Researcher: A phenylalanine flanked by charged residues stands out at this site, near the start of the target's chain. The target is a four-helix bundle protein from Chloroflexota, possibly just one domain of it, and the design is an 82-residue minibinder.

Target sequence: MSDKFVKFEDWEKTVPDFIKKDSLWESLYYRVALYLYDLVWDDCEILQKDFRAKNNVGQVVRSSGGISANMEEAAGRGIGTPDYVRILKISLDEIRETRGWYYRSRHALPSELLEHRFKVIDRLKALVVNTLNSHKGNLGKKK

Starting binder: MKSFQEILFILKESPDPETIDKVGKGLKPAKLFAALTSDEAKKQNREYLVKNEGVSEKDADKMFKNGVKELKKILKEAKKKQ

Here is the predicted structure of the unmutated complex.
Amino acid sequence: MSDKFVKFEDWEKTVPDFIKKDSLWESLYYRVALYLYDLVWDDCEILQKDFRAKNNVGQVVRSSGGISANMEEAAGRGIGTPDYVRILKISLDEIRETRGWYYRSRHALPSELLEHRFKVIDRLKALVVNTLNSHKGNLGKKK
Amino acid sequence: MKSFQEILFILKESPDPETIDKVGKGLKPAKLFAALTSDEAKKQNREYLVKNEGVSEKDADKMFKNGVKELKKILKEAKKKQ
């Protein structure tokens, strides 16, 4: 019986050890962001075959790639610092944009795949929002 | 062993009994729940979230409480399907 979708645990096994050695790998939201990017990559094989949907490929690749890239930049500023929080908010913006591109791409993607992708995106959003909410009181006192 | 947050993510993605058994490494659901919601699991979750997500200890414990509610719901629903 074929699996309908690549699951997070199965995807994680494919990630090379030299990626997993980075301390950022310990952060669940970073692993989920990279997982989402690889799902986007696979879905773009479908999108590129539809004349109208292929215009969304560049957009969703950029927005989904921006999620993890901004997490990397945020961690470089020092987890928990004001700059970390500011840049992590940019990742949240990219999550929201990626969600939008999946909705706009719905005409070219199977409904069961869309359901899974929205679930992953919304779970990633919740992880990041929970982190950002912990910092709300501190953010009101920017330097 | 996988962190509480990762286990919860995996189970929310695939809440079926097969996934629960795999994540639990053969522990029966009652023992798995007890292990994941112990005082030690709460402390480890707090340390994980503080270190890796920069959240306060208070908010980490709040997230743990909310996660426990979600885990209980997942395990209850999976039992009905066996």
């Amino acid at each position: 019986m074929s699996d309908k979708f690549v699951k997070f645990e199965d995807w994680e096994k494919t990630v090379p050890d030299f990626i997993k050695k980075d301390s950022l790998w310990e952060s669940l939201y970073y692993r989920v962001a990279l997982y989402l990017y690889d799902l986007v990559w696979d879905d773009c094989e479908i999108l590129q075959k539809d004349f109208r949907a292929k215009n969304n490929v560049g957009q969703v690749v950029r927005s989904s790639g921006g999620i993890s890239a901004n997490m990397e930049e945020a961690a470089g500023r020092g987890i928990g610092t004001p700059d970390y929080v500011r840049i992590l908010k940019i990742s949240l913006d990219e999550i929201r944009e990626t969600r939008g591109w999946y909705y706009r791409s719905r005409h070219a993607l199977p409904s069961e795949l869309l359901e899974h992708r929205f679930k992953v995106i919304d779970r990633l959003k919740a992880l990041v929002v929970n982190t950002l909410n912990s910092h709300k009181g501190n953010l009101g006192k920017k330097k | 062993m996988k962190s509480f947050q990762e286990i919860l993510f995996i189970l929310k993605e695939s809440p079926d009994p097969e996934t629960i058994d795999k994540v639990g490494k053969g522990l029966k659901p009652a023992k798995l729940f007890a292990a994941l919601t112990s005082d030690e699991a709460k402390k480890q979750n707090r340390e994980y979230l503080v270190k890796n997500e920069g959240v306060s200890e208070k908010d980490a414990d709040k997230m743990f409480k909310n996660g426990v509610k979600e885990l209980k719901k997942i395990l209850k629903e999976a039992k009905k399907k066996q």

How do the two meet?

Modeller: Every structure and every change in binding here is a prediction, with no measurement behind it. The binder's first helix lies against that phenylalanine, the target's Phe8, and its Val32 and Arg123. The binder's fourth and fifth helices and their connecting loop reach the target's Glu26 to Tyr29 and Asn130 to His135. The starting design is the current lead until a mutant outranks it.

Researcher: What does Phe9→Asn do in the binder's first helix?

Modeller: Computed binding goes down. The phenylalanine rests against the target's Phe8, Val32 and Arg123, whereas the mutant has no reliable placement. A small polar amide is probably a poor match for that largely hydrophobic patch.

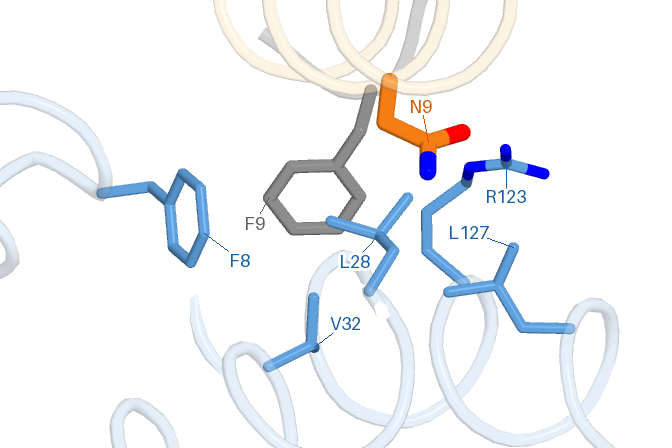
Phe9→Asn overlaid on the earlier pose near the target's Phe8, Val32 and Arg123, with the old side chain gray, the new one orange and target residues blue. Each close-up shows one of several predicted models, with close polar atoms joined by dashes; only those that persist from model to model count as bonds in the text.

Researcher: And Glu6→Ile + Asn52→Arg?

Modeller: The predicted effect is negative. In the current lead, the binder's Glu6 touches the target's Phe8 and Leu28 and forms a salt bridge with its Arg31, which isoleucine cannot do. The binder's Asn52 sits against the target's Glu26 and Ser27. The mutant's pose is uncertain, and either substitution could be responsible.

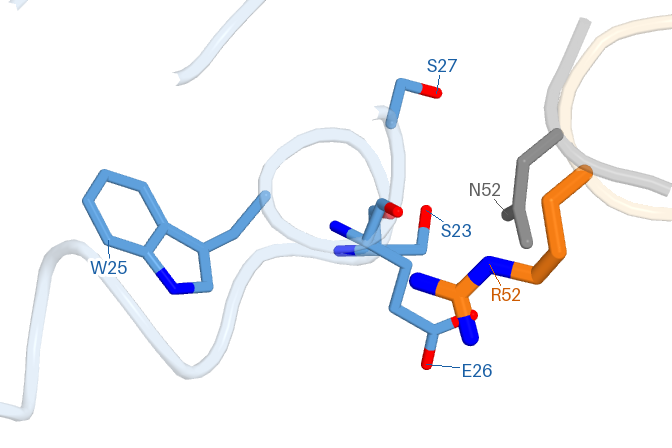
Asn52→Arg overlaid on the earlier pose, beside the target's Glu26 and Ser27.

Researcher: What about Lys51→Met, in the fourth helix?

Modeller: Computed binding stays about level, so it is not kept. The salt bridge to the target's Glu26 disappears, and methionine only grazes the target's Ile79. That bridge may be worth little, or a new one between the binder's Lys22 and the target's Glu9 may compensate.

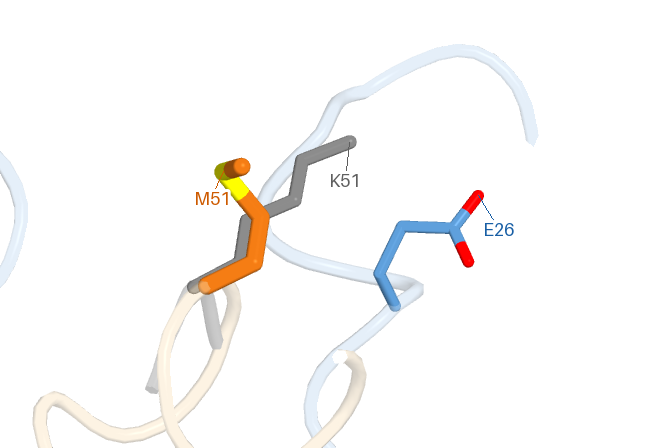
Lys51→Met beside the target's Glu26.

Researcher: How does Phe9→Ala + Glu53→Val fare?

Modeller: It is inferior by the score, with no dependable pose. Alanine removes the ring that meets the target's Phe8. The binder's Glu53 lies against the target's Tyr29 and hydrogen-bonds to its Thr131, a bond valine's side chain cannot make. The two effects cannot be separated.

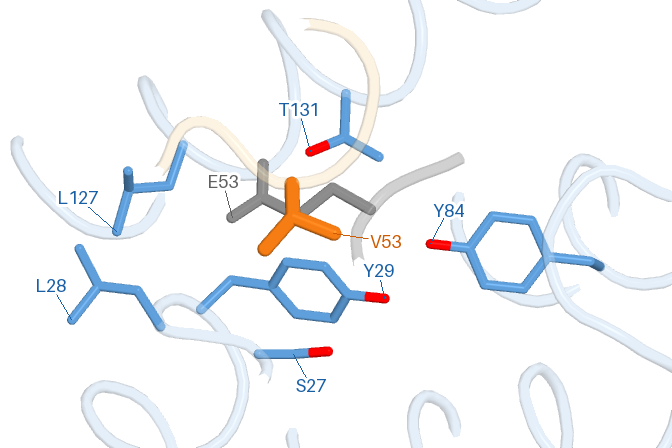
Glu53→Val among the target's Ser27, Tyr29, Tyr84 and Thr131.

Researcher: And Glu6→Ser + Val55→Ala?

Modeller: Computed binding goes down, and the placement is unresolved. Serine lacks the charge to pair with the target's Arg31, while alanine offers less surface where the binder's Val55 meets the target's Thr131 and Ser134. Either loss could matter. The starting design remains the current lead.

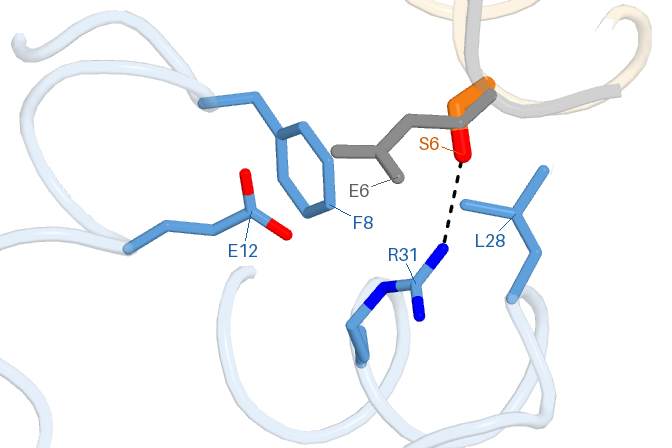
Glu6→Ser near the target's Phe8, Leu28 and Arg31.

Researcher: What does the charge reversal Lys22→Glu do in the second helix?

Modeller: The predicted effect is neutral, and lysine stays. An unfavorable approach to the target's Lys13 becomes a salt bridge, but the glutamate now sits near the target's Glu9. With both charges on this surface, the reversal seems to exchange one repulsion for another.

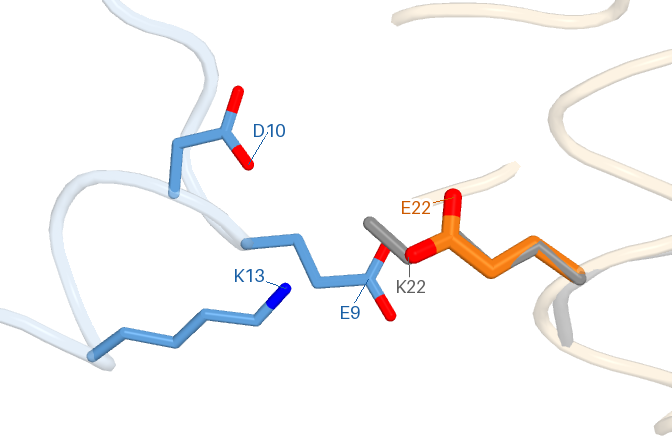
Lys22→Glu facing the target's Glu9, Asp10 and Lys13.

Researcher: What about Phe9→Leu + Ser14→Asp?

Modeller: The mutant is about equal by the score and is not adopted. Leucine keeps the contacts with the target's Phe8, Val32 and Arg123, and aspartate turns a hydrogen bond with the target's Lys7 into a salt bridge. This suggests that binder position 9 needs hydrophobic bulk more than a ring, though the aspartate could mask a cost.

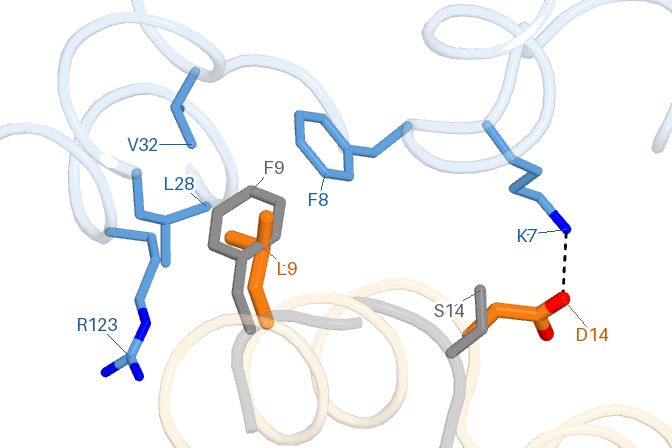
Phe9→Leu + Ser14→Asp with the target's Lys7, Phe8, Val32 and Arg123.

Researcher: And Glu53→Asp?

Modeller: Computed binding goes up sharply, making this the current lead. The shorter acid stays against the target's Tyr29 and hydrogen-bonds to its Ser27, in place of its Tyr84 and Thr131. Elsewhere, the binder's Leu8 reaches the target's Arg123, and the binder's Phe9 adds the target's Tyr35 and Val120. The gain may come from the first helix seating more closely.

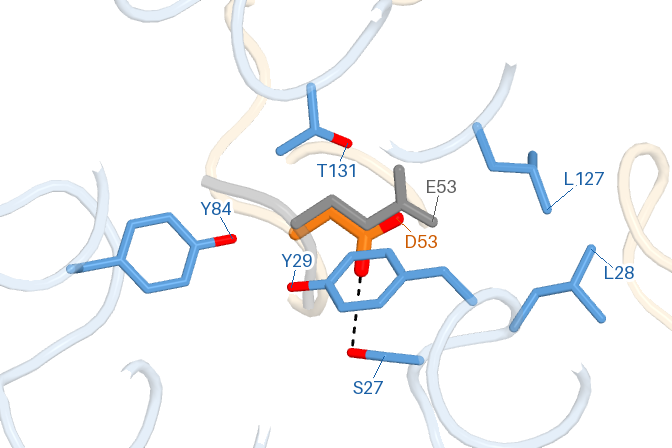
Glu53→Asp among the target's Ser27, Tyr29, Tyr84 and Thr131.

Researcher: What follows from Glu13→Tyr + Asp59→Asn?

Modeller: The predicted effect is strongly negative. The binder's Glu13 hydrogen-bonds to the target's Tyr35, His116 and Phe8 backbone, and the binder's Asp59 to the target's Ser134. A rigid ring might crowd the first site, but with a second substitution and no trustworthy pose, that is conjecture.

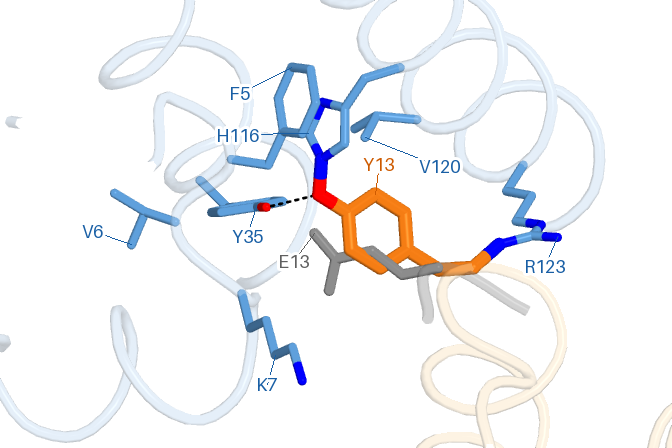
Glu13→Tyr near the target's Lys7, Tyr35 and His116.

Researcher: And Asp59→Ser alone, in the fifth helix?

Modeller: This mutant is inferior by the score, so aspartate stays. Serine still touches the target's Ser134 but loses the hydrogen bond. The binder's Leu8 and Phe9 also lose their recently gained contacts with the target's Arg123 and Val120, respectively, so the cost may involve a wider shift.

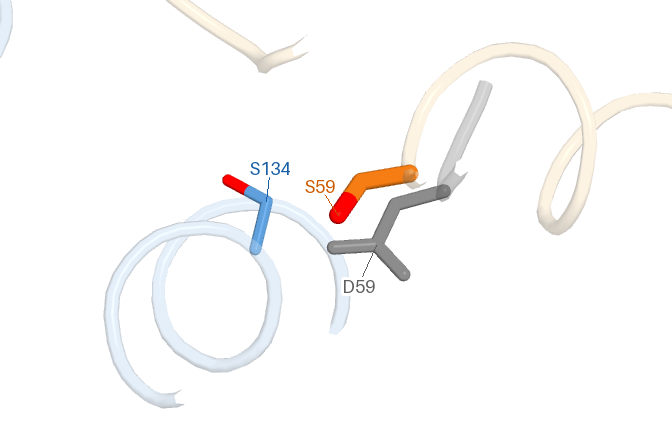
Asp59→Ser beside the target's Ser134.

Researcher: How does Glu13→Met + Asp53→Glu compare?

Modeller: It is far superior by the score and becomes the current lead. Methionine gives up glutamate's hydrogen bonds, lies against the target's Lys119, Val120 and Arg123, and bonds to that lysine through its backbone. The binder's restored Glu53 again meets the target's Tyr29 and Thr131.

Methionine is now the only difference from the starting design, so the gain over that design belongs to it. A flexible nonpolar chain probably suits the valine and the hydrocarbon stems of the two basic residues.

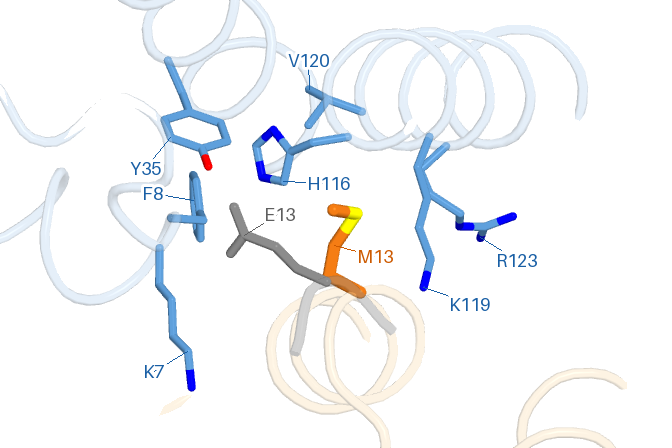
Glu13→Met with the target's His116, Lys119, Val120 and Arg123.

Researcher: What about Glu6→Asp + Pro15→Trp?

Modeller: Computed binding goes down steeply. Aspartate keeps the salt bridge to the target's Arg31 but no longer touches its Phe8 and Leu28. The loop proline only brushes the target's Lys119, and tryptophan finds no lasting partner. Lost packing or an altered loop could each explain the drop, and neither substitution is kept.

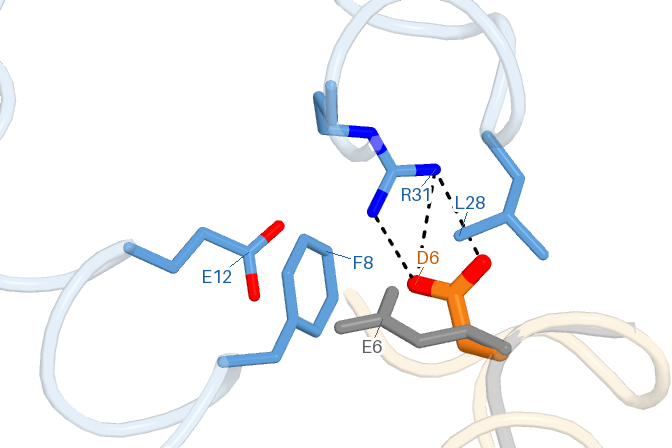
Glu6→Asp near the target's Phe8, Leu28 and Arg31.

Researcher: And Lys12→Gln + Glu53→Arg?

Modeller: The predicted effect is positive, and both carry forward into the current lead. Glutamine replaces a positive charge beside the target's Arg123 with a hydrogen bond to it. Arginine keeps the packing on the target's Tyr29 and Thr131 and the backbone bond to its His135, though the bond to Thr131 goes. This mutant alone cannot apportion the credit.

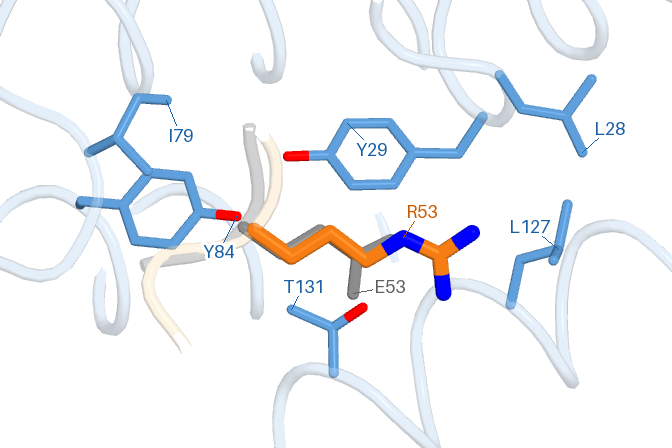
Glu53→Arg among the target's Tyr29, Ile79, Tyr84 and Thr131.

Researcher: What does the reversion Arg53→Glu show?

Modeller: Computed binding goes down by a large margin, so arginine stays. Glutamate still touches the target's Tyr29 and Thr131, but the backbone bond to its His135 is gone. The binder's Asn52 and Asp59 also lose hydrogen bonds to the target's Ser27 and Ser134, respectively. Arginine seems to steady this region, and glutamine at binder position 12 is not enough without it.

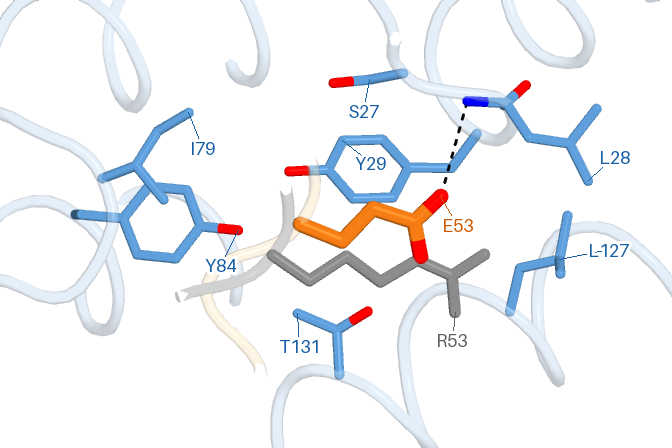
Arg53→Glu among the target's Ser27, Tyr29, Tyr84 and Thr131.

Researcher: And Asp59→Ser in this background?

Modeller: The predicted effect is negligible, and it is not adopted. Serine only skims the target's Ser134 and Asn138, while the binder's Arg53 gains a hydrogen bond to the target's Thr131, perhaps compensating. Given its earlier cost, this substitution appears to depend on the rest of the binder.

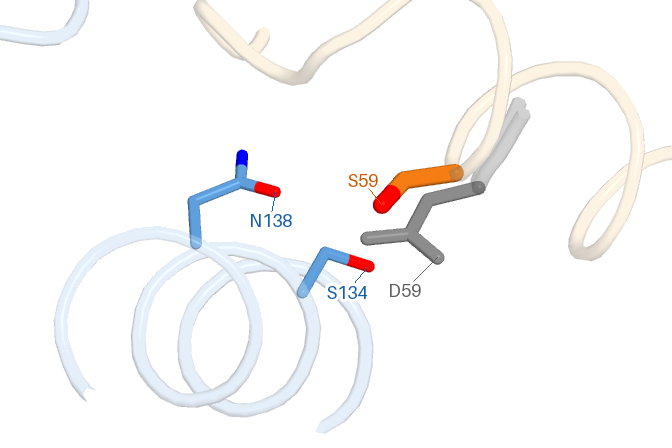
Asp59→Ser near the target's Ser134 and Asn138.

Researcher: How about Lys22→Arg + Arg53→Glu?

Modeller: The mutant is far inferior by the score. At binder position 22, the salt bridge moves from the target's Asp10 to its Glu9. Glutamate bonds to the target's Thr131, but the bonds to its Ser27, Ser134 and His135 vanish again. The resemblance to the single reversion points to binder position 53.

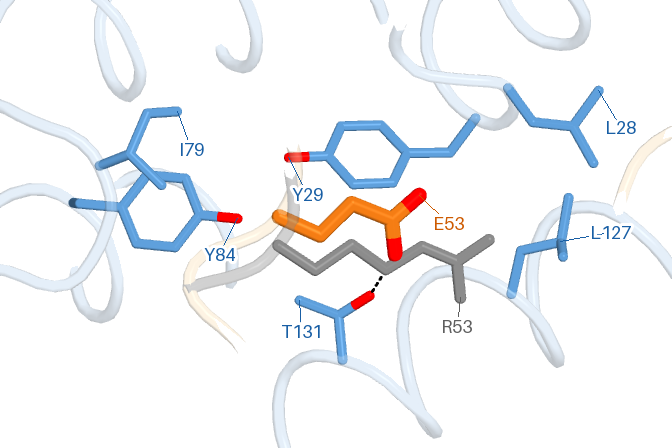
Arg53→Glu near the target's Tyr29, Tyr84 and Thr131.

Researcher: And Lys22→Arg by itself?

Modeller: Computed binding is essentially unchanged, and the current lead stands. Arginine again pairs with the target's Glu9 instead of Asp10, and sits near the target's Lys7 instead of Lys13. That looks like an even trade, which supports attributing the preceding drop to the glutamate.

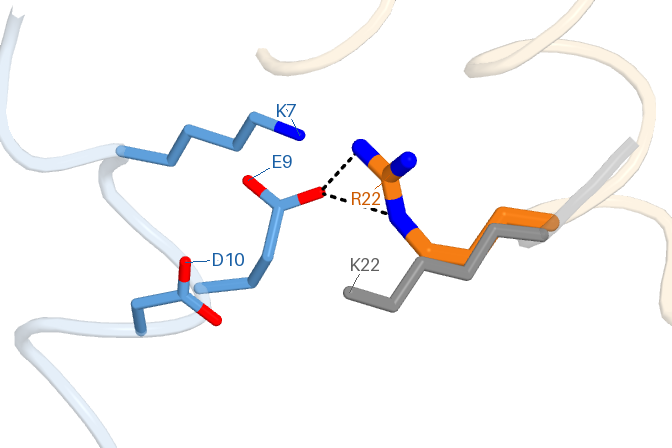
Lys22→Arg facing the target's Lys7, Glu9 and Asp10.

Researcher: What does Gln12→His + Arg53→Tyr do?

Modeller: Its predicted effect is heavily negative. Histidine still bonds to the target's Arg123, but binder positions 12 and 13 both lose their backbone bonds to the target's Lys119. Tyrosine keeps arginine's contacts and also touches the target's Ser27. The contacts do not clearly explain so large a drop, and neither substitution is isolated.

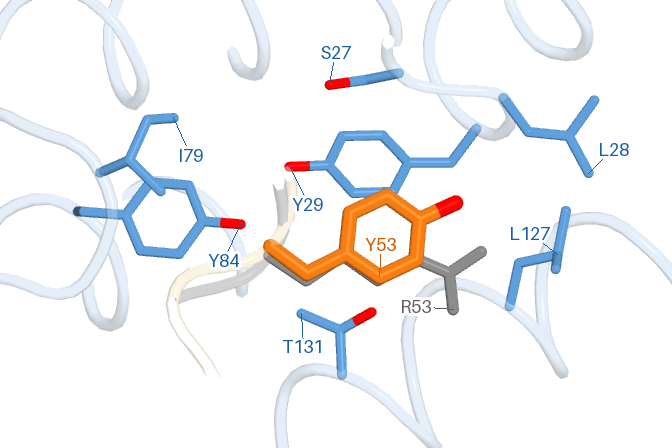
Arg53→Tyr among the target's Ser27, Tyr29, Tyr84 and Thr131.

Researcher: Which design comes out best overall?

Modeller: The one carrying Lys12→Gln + Glu13→Met + Glu53→Arg. Its computed binding is far above that of the starting design, and its interface is modelled with confidence.

Final binder: MKSFQEILFILQMSPDPETIDKVGKGLKPAKLFAALTSDEAKKQNREYLVKNRGVSEKDADKMFKNGVKELKKILKEAKKKQ

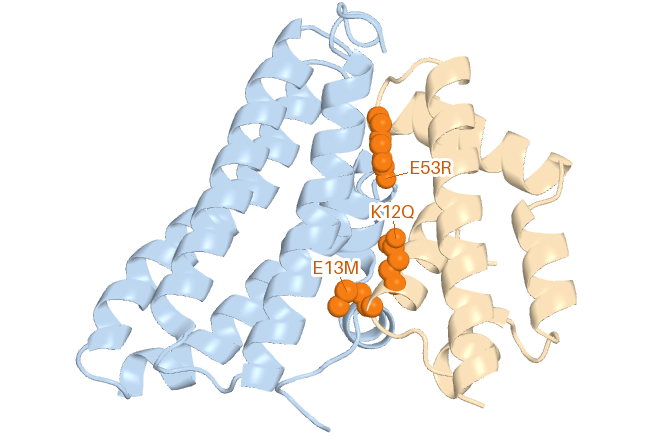
The whole final complex, with the target pale blue, the binder pale orange and the side chains that differ from the start as orange spheres.

Researcher: So what does this target want from a binder?

Modeller: On the binder's first helix, the predictions favor a bulky hydrophobe at position 9 against the target's Phe8 and Val32, and methionine at 13 against the target's Lys119 and Val120. Glutamine at 12 is compatible with the target's Arg123, but has no demonstrated benefit alone. Glutamate at 6 supplies both packing and a salt bridge to the target's Arg31. Every mutant replacing it ranks lower, although each carries a second substitution.

At binder position 53, beside the target's Tyr29 and Thr131, the predictions favor arginine. Aspartate also outranks glutamate in the starting background, so charge alone is not the rule. Aspartate at binder position 59 is the safer partner for the target's Ser134, while positions 22 and 51 tolerate the changes tried.

The predictions argue against a small polar residue at binder position 9 and against glutamate at 53 alongside Gln12 and Met13. More tentatively, since these appear only in paired substitutions, they discourage a shorter side chain at 6 and large rings at 13, 15 or 53.